# Substitutions in a nanobody against a bacterial DUF1844 domain-containing protein

The site on this bacterial DUF1844 domain-containing protein poses a mixed chemical problem. Its helices expose methionine, phenylalanine and isoleucine beside acidic and hydroxyl side chains, so a binder must cover nonpolar surface without stranding the polar groups nearby. All structures and binding outcomes described here come from computation rather than measurement.

Target sequence: MPEQTMFTEFLMGIASSAFIYLGLVEHPATGKRQVDLMAAKESIDMLSMLRDKTRGNLTSGEERFFEEILSDLRMQFVSMRKQ

Starting nanobody: EVQLVESGGGLVQPGGSLRLSCAASGFLLRYLYMSWVRQAPGKGLEWIGEIALEDRTNYNPSLKSLVTISRDNSKNTLYLQMNSLRAEDTATYYCTAKLVVFLGGPYYLEYWGQGTTVTVSS

Modelled complex:
């Protein structure tokens, strides 16, 4: 439990919205994959803003997670736009 | 859909070692909160340990010296290394995963594998 912070869980909650609207995870309310690039972008932008505001205040594990998830989400977003 | 498939179970002698694998598909294992749980014949579920999104691990204190949980994100696979196995470690071993989501508040989508059986016997 304490090995995963509440902050990392909060970030994953926001990231999950992006994964869902990129069509990478089924939407929990409908059970279906759906794509909404505007909604995905909103979640990615929110994560980007949080990264800027939290600089210097994260554990090393939190920094790794944040960097990885933003990189993955941005890559997937670009991939979906080319389709 | 997220699917988890355990493998690596079998017969092992007391004092031996075994590594179990849990292959994930349908999503990136890197972003799942992952755990190992076991159930001995006729017993309830026993939590073995977990790996957090930040790669930190926590273990059942009674098993801590005997087990190690790790993952290889490039193979989308979770591992359980077990050492110094005893007859009481005979059980079906399950991997589980949780994905954090927000629907009006935080909760988890939960996934379970089918299990792999380990028998520790002379």
């Amino acid at each position: 439990m304490p090995e995963q912070t509440m902050f990392t869980e909060f970030l994953m909650g926001i990231a999950s919205s992006a994964f869902i609207y990129l069509g990478l995870v089924e939407h929990p309310a409908t059970g279906k994959r759906q794509v909404d690039l505007m909604a995905a972008k909103e979640s990615i932008d929110m994560l980007s803003m949080l990264r800027d505001k939290t600089r210097g205040n994260l554990t090393s594990g939190e920094e790794r997670f944040f960097e990885e998830i933003l990189s993955d989400l941005r890559m997937q977003f670009v991939s979906m736009r080319k389709q | 859909e997220v699917q988890l498939v355990e493998s690596g179970g079998g017969l092992v002698q007391p004092g031996g070692s075994l590594r179990l694998s849990c292959a994930a598909s349908g999503f990136l294992l890197r972003y799942l909160y992952m755990s190992w749980v076991r159930q001995a014949p006729g017993k309830g579920l026993e939590w073995i340990g977990e790996i957090a999104l930040e790669d930190r691990t926590n273990y059942n204190p009674s098993l801590k010296s005997l087990v190690t949980i790790s993952r290889d994100n490039s193979k989308n696979t979770l591992y359980l290394q077990m050492n110094s196995l005893r007859a009481e470690d005979t059980a079906t071993y399950y991997c589980t995963a949780k994905l954090v989501v927000f629907l009006g508040g935080p909760y988890y989508l939960e996934y379970w594998g089918q299990g792999t059986t380990v028998t520790v016997s002379s």

Numbering is sequential along each chain. The starting nanobody, which contacts the target through all three complementarity-determining regions (CDRs), is the first lead.

## V100P

Relative to the current lead, V100P is predicted to bind about the same. In CDR3, proline preserves valine's packing against target Met12 and its backbone hydrogen bond to Ser16, and also reaches Glu9. The added contact brings no evident advantage, and valine stays.

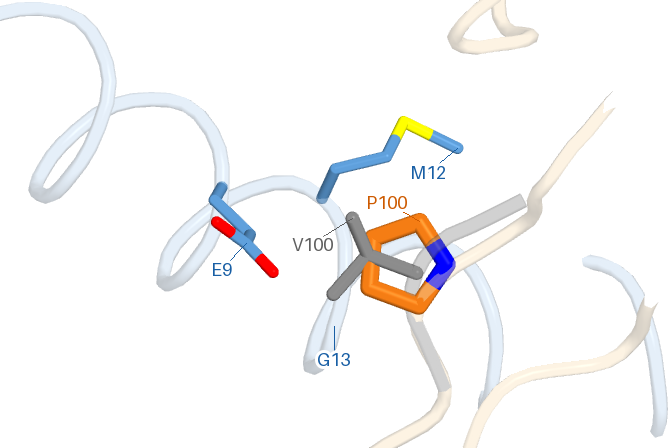
V100P, with the old side chain gray, the new one orange, and target Glu9, Met12 and Gly13 blue. Each close-up shows one of several predicted models, with close polar atoms joined by dashes; a bond that most other predictions lack is treated as absent in the text.

## E54L

The predicted affinity for E54L is unaltered. This CDR2 position gives up hydrogen bonds to target Thr5, Thr8 and Arg64, but escapes the like charge of Glu62 and gains packing against Gln4 and Phe65. These effects may cancel, and the lead is unchanged.

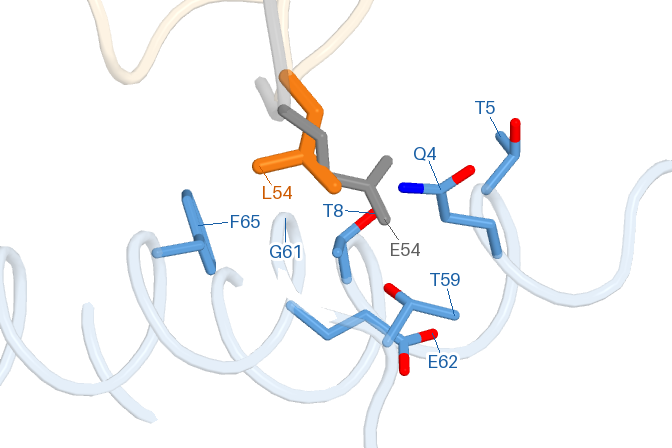
E54L beside target Gln4, Thr5, Thr8, Glu62 and Phe65.

## A52Y+L53T+V100L+F102H

For this binder, A52Y+L53T+V100L+F102H is predicted to hinder binding and is dropped. No reliable binding geometry emerges. Threonine may cover target Thr8, Met12 and Phe65 less well than the binder's Leu53 does, but any of these CDR2 and CDR3 substitutions could be responsible.

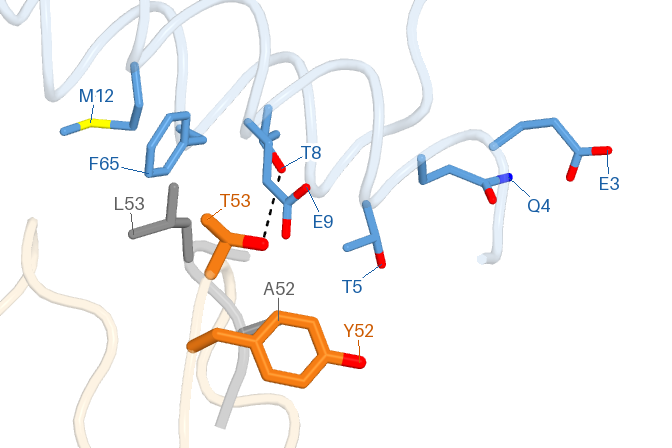
L53T and A52Y near target Thr8, Glu9, Met12 and Phe65.

## R30M+E54T+N58R+F102Y

R30M+E54T+N58R+F102Y is expected to bind worse than the current lead, which stands. Methionine cannot form the salt bridge that joins CDR1 Arg30 to target Glu68. That is one plausible cost, although the candidate's placement is too uncertain to assign new contacts.

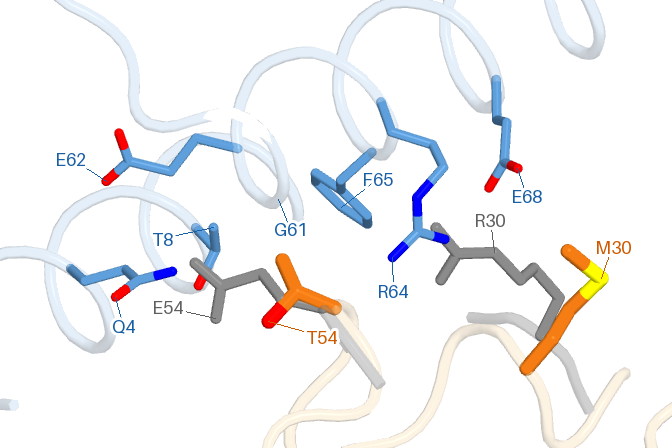
E54T and R30M with target Thr8, Glu62, Phe65 and Glu68.

## V100P+F102H+P106N+L109M

Predicted affinity improves with V100P+F102H+P106N+L109M, and this CDR3 candidate becomes the current lead. The binder's His102 loses phenylalanine's packing against target Phe10 but forms backbone hydrogen bonds with Gly13 and Ser17. Its Met109 keeps leucine's contact with target Pro28 and extends to Val25.

Binder Pro100 again adds target Glu9, while position 106 makes no lasting contact before or after. The loop may sit better along the helix, but no single substitution can take the credit.

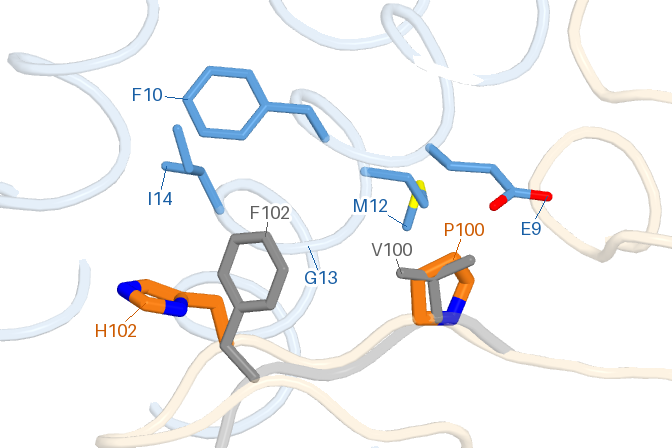
V100P and F102H against target Glu9, Phe10, Met12 and Gly13.

## F27V+E54S+D55Q+Y108R

F27V+E54S+D55Q+Y108R is expected to hinder binding severely and is rejected. In the lead, binder Phe27 covers target Phe19 and Val25, and binder Tyr108 hydrogen-bonds to target Glu9. Losing these rings may matter, but the modelled complex is too uncertain to show how.

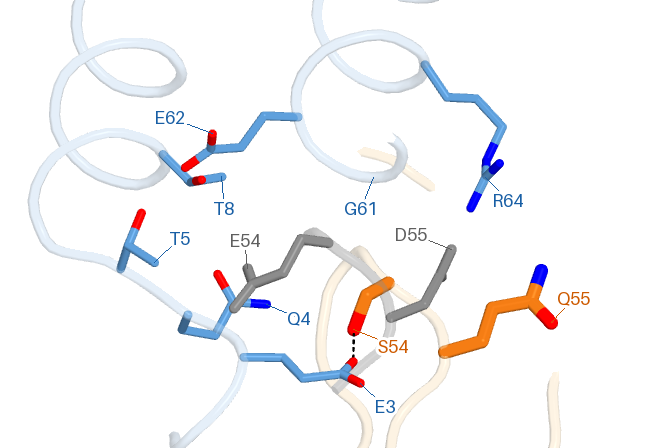
E54S and D55Q near target Thr5, Thr8, Glu62 and Arg64.

## R30V

Compared with the current lead, R30V is predicted to bind worse. The salt bridge to target Glu68 disappears, and the short, uncharged valine finds no stable partner. Reach and positive charge appear useful beside this acidic helix, so arginine stays.

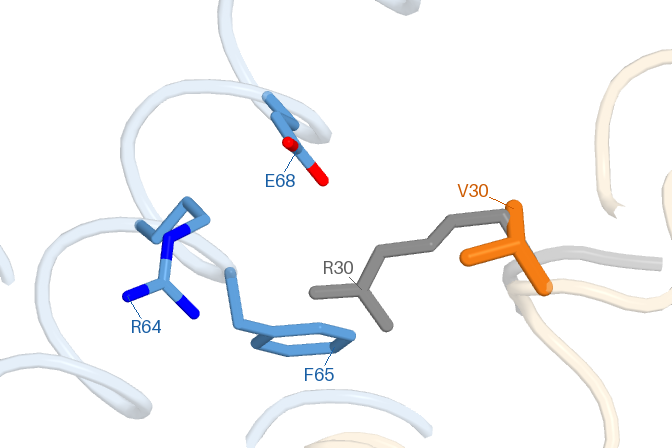
R30V with target Arg64, Phe65 and Glu68.

## P100Y+M109A

Computed affinity is compromised by P100Y+M109A, and neither substitution is kept. The binder's Ala109 no longer reaches target Val25 or Pro28, and its Tyr100 contacts target Gly13 in place of Met12. Binder Leu99 also loses target Met12, and binder His102 loses its backbone bond to target Gly13. Either substitution could loosen CDR3.

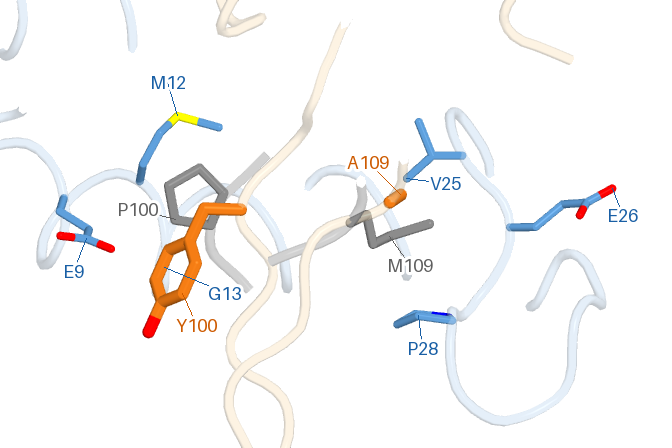
P100Y and M109A with target Met12, Gly13, Val25 and Pro28.

## Y31L+M109N

For this nanobody, Y31L+M109N is predicted to hinder binding greatly, so the lead holds. CDR1 Tyr31 lies against target Met12, Phe19, Phe65 and Ile69 while hydrogen-bonding to Asp72 and the Glu68 backbone. Leucine lacks both ring and hydroxyl, and asparagine at binder position 109 seems ill suited to target Val25 and Pro28. No dependable model of the complex is available to test either explanation.

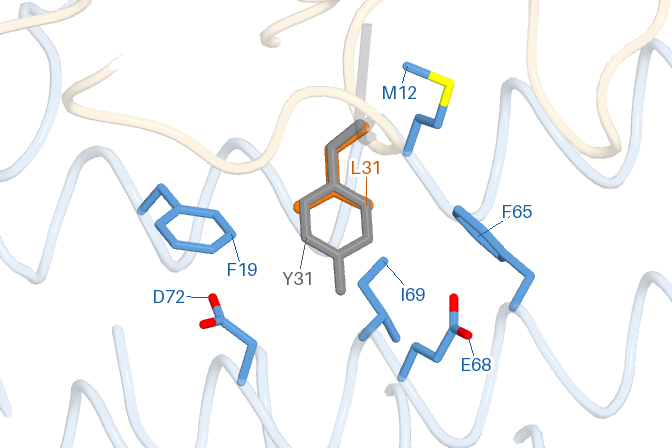
Y31L among target Met12, Phe19, Phe65, Ile69 and Asp72.

## R30S+Y108K

Relative to the current lead, R30S+Y108K is expected to bind worse and is set aside. The binder's Lys108 replaces tyrosine's hydrogen bond and packing at target Glu9 with a salt bridge, while its Ser30 forfeits the bridge to target Glu68. The result agrees with R30V, although the lysine's own effect is unresolved.

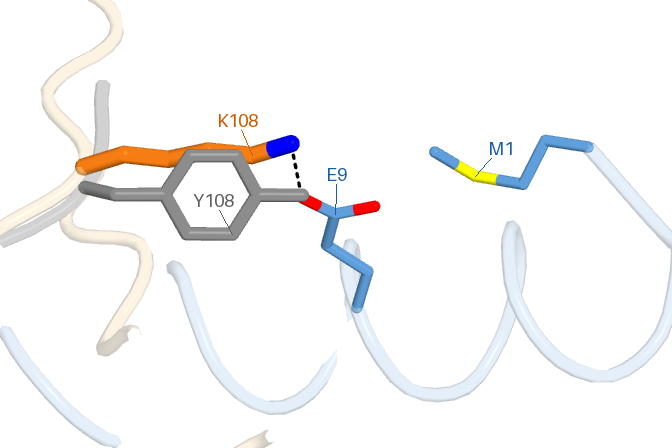
Y108K with target Met1 and Glu9.

## E54L+P100Y

The modelled affinity for E54L+P100Y is reduced, and the lead is retained. Binder Leu54 again trades hydrogen bonds for contact with target Phe65. As in the earlier Tyr100 candidate, binder positions 99 and 100 lose target Met12, and the backbone bond to target Gly13 breaks. The recurrence suggests that tyrosine is too bulky here.

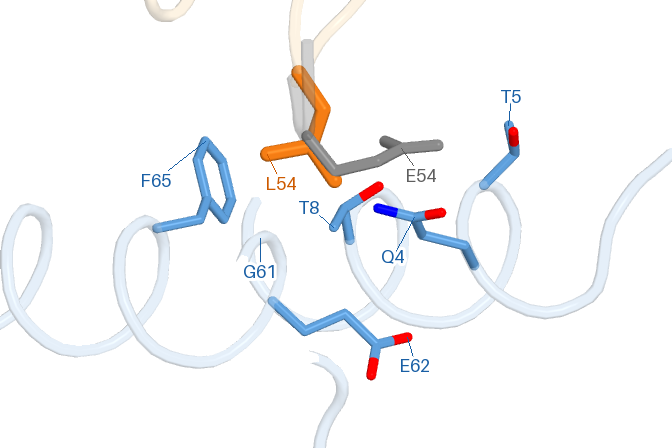
E54L near target Gln4, Thr8, Gly61 and Phe65.

## Y33I+E54L

Y33I+E54L is predicted to help binding, and both substitutions enter the current lead. CDR1 Ile33 touches target Glu9, as tyrosine does. Binder Leu54 exchanges hydrogen bonds to target Thr5 and Thr8 for added packing against Thr8, Glu62 and Phe65, and binder Leu53 gains target Glu9. Because E54L alone is neutral in the starting design, the benefit may depend on the smaller residue 33 or the revised CDR3.

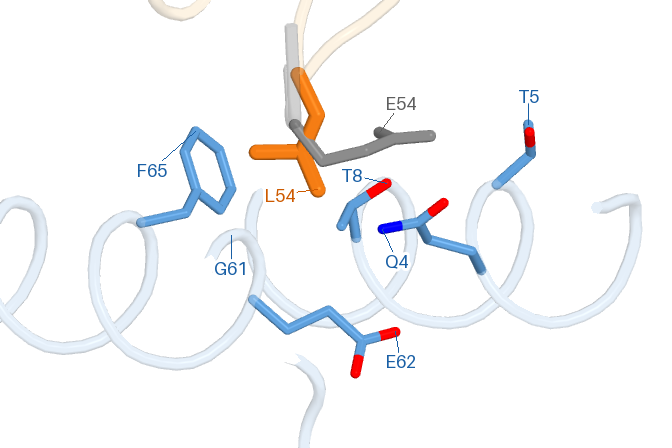
E54L with target Gln4, Thr8, Gly61, Glu62 and Phe65.

## F27Y+I33R+H102R+L103Y

F27Y+I33R+H102R+L103Y is predicted to bind far worse than the current lead and is discarded. In the lead, binder His102 sits against target Gly13 and Ile14, and binder Leu103 against target Tyr21, His27 and Pro28. Larger side chains may crowd these surfaces, but the candidate cannot be placed reliably and the cause remains open.

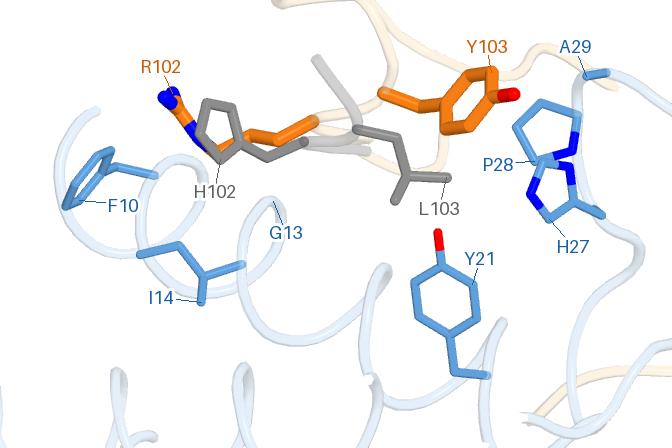
H102R and L103Y beside target Gly13, Ile14, Tyr21, His27 and Pro28.

## G26R+Y31P

Predicted affinity is severely compromised by G26R+Y31P, which yields no credible complex and is not kept. Binder Gly26 only grazes target Leu24, so losing the extensive contacts of binder Tyr31 is the likelier cause. Either substitution could also distort CDR1.

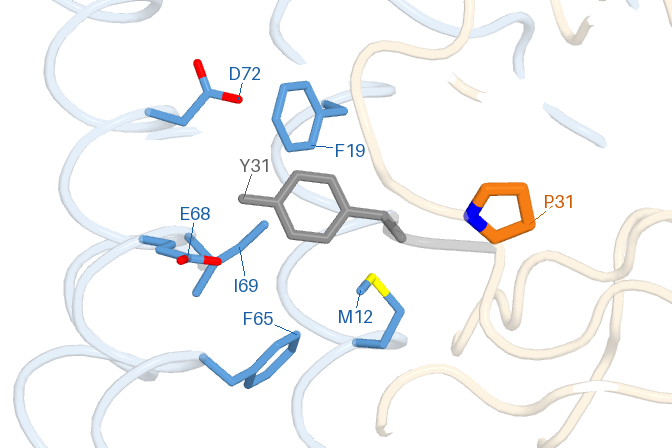
Y31P with target Met12, Phe19, Phe65 and Asp72.

## Y31R+Y111L

For this binder, Y31R+Y111L is expected to hinder binding greatly, and the lead stands. No trustworthy geometry results. Arginine could in principle pair with target Glu68 or Asp72, but probably suits the adjoining nonpolar patch poorly. Binder Tyr111 has only marginal contact with target Val25 to lose.

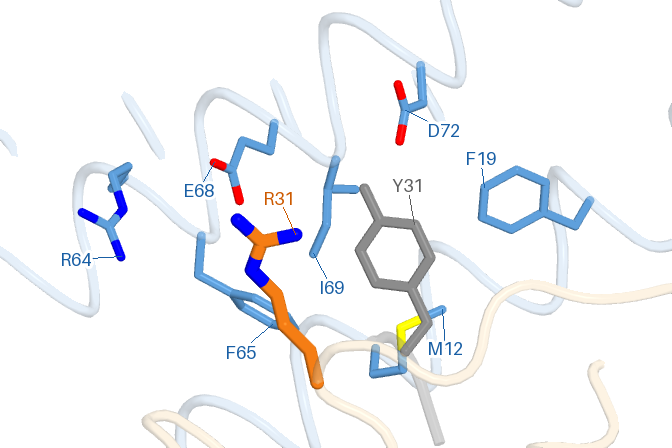
Y31R laid onto the earlier design's pose, with target Phe19, Phe65, Glu68 and Asp72.

## Y31N

Against the current lead, Y31N is predicted to bind far worse, so tyrosine stays. This candidate isolates binder position 31, and it too lacks a well-defined binding mode. Asparagine can form hydrogen bonds but is presumably too small to cover target Met12, Phe19, Phe65 and Ile69 while reaching Asp72.

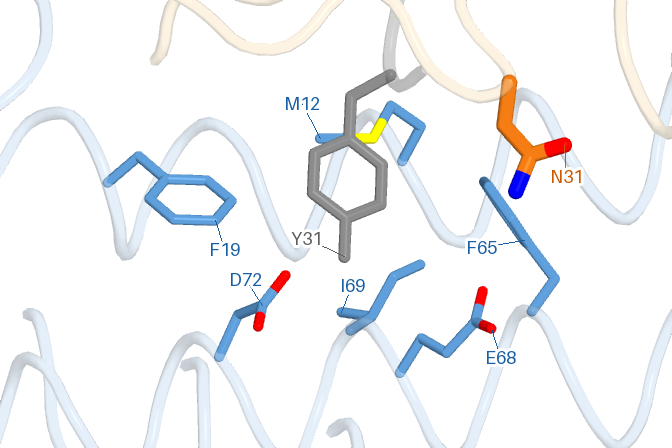
Y31N laid onto the earlier design's pose, with target Met12, Phe19, Phe65, Ile69 and Asp72.

## R56N

Computed affinity improves with R56N, which is carried forward. CDR2 Arg56 contacts target Met1 and hydrogen-bonds to Gln4 and Thr5, whereas asparagine merely brushes Thr5. Binder Leu54 also loses its contact with target Glu62. The contacts do not explain the gain.

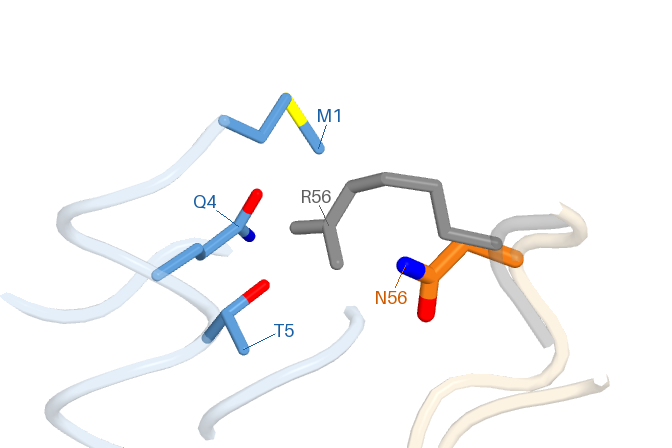
R56N near target Met1, Gln4 and Thr5.

## L99K

L99K is predicted to hinder binding severely and is rejected. CDR3 Leu99 rests against target Met12, Ser16 and Val25. The lysine candidate has no reliable placement, but burying a charge on this largely nonpolar surface is a likely penalty.

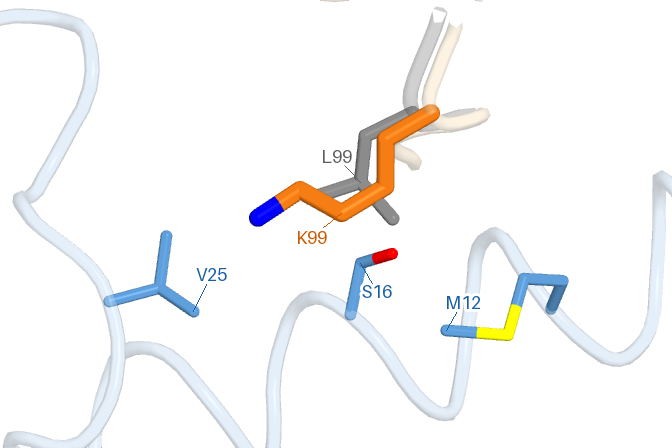
L99K with target Met12, Ser16 and Val25.

## The final design and the target's preferences

The best design overall carries Y33I+E54L+R56N+V100P+F102H+P106N+L109M. It is predicted to bind far better than the starting nanobody, with moderate confidence in the modelled interface.

Final sequence: EVQLVESGGGLVQPGGSLRLSCAASGFLLRYLIMSWVRQAPGKGLEWIGEIALLDNTNYNPSLKSLVTISRDNSKNTLYLQMNSLRAEDTATYYCTAKLPVHLGGNYYMEYWGQGTTVTVSS

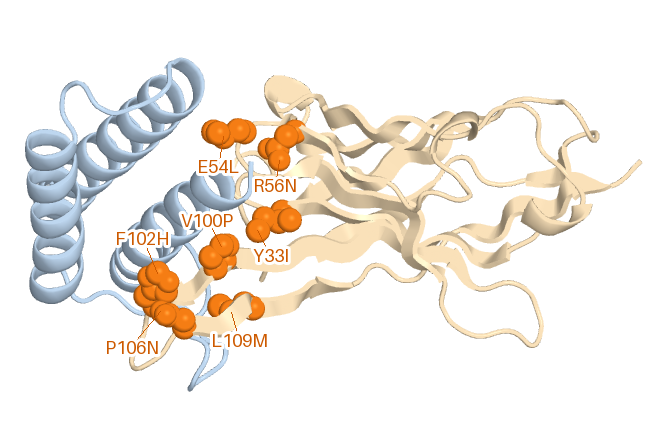
The final complex, with the target pale blue, the binder pale orange, and side chains that differ from the start as orange spheres.

The predictions most clearly favor tyrosine at binder position 31, which covers the target's Met12, Phe19, Phe65 and Ile69 and hydrogen-bonds to Asp72. Single substitutions also support binder Leu99 against target Met12 and Val25, binder Arg30 opposite target Glu68, and asparagine over arginine at binder position 56.

Evidence from combined substitutions is less specific. It favors aliphatic residues at binder positions 33, 53 and 54, which together cover target Thr8, Glu9 and Phe65. In CDR3, it favors Pro100 and His102, whose backbones bond to the target helix, and nonpolar residues at 103 and 109 beside target Pro28.

The predictions argue against replacing binder Tyr31, placing lysine at 99 or removing the positive charge at 30. More tentatively, they disfavor a bulky ring at binder position 100 and a small or polar side chain at 109.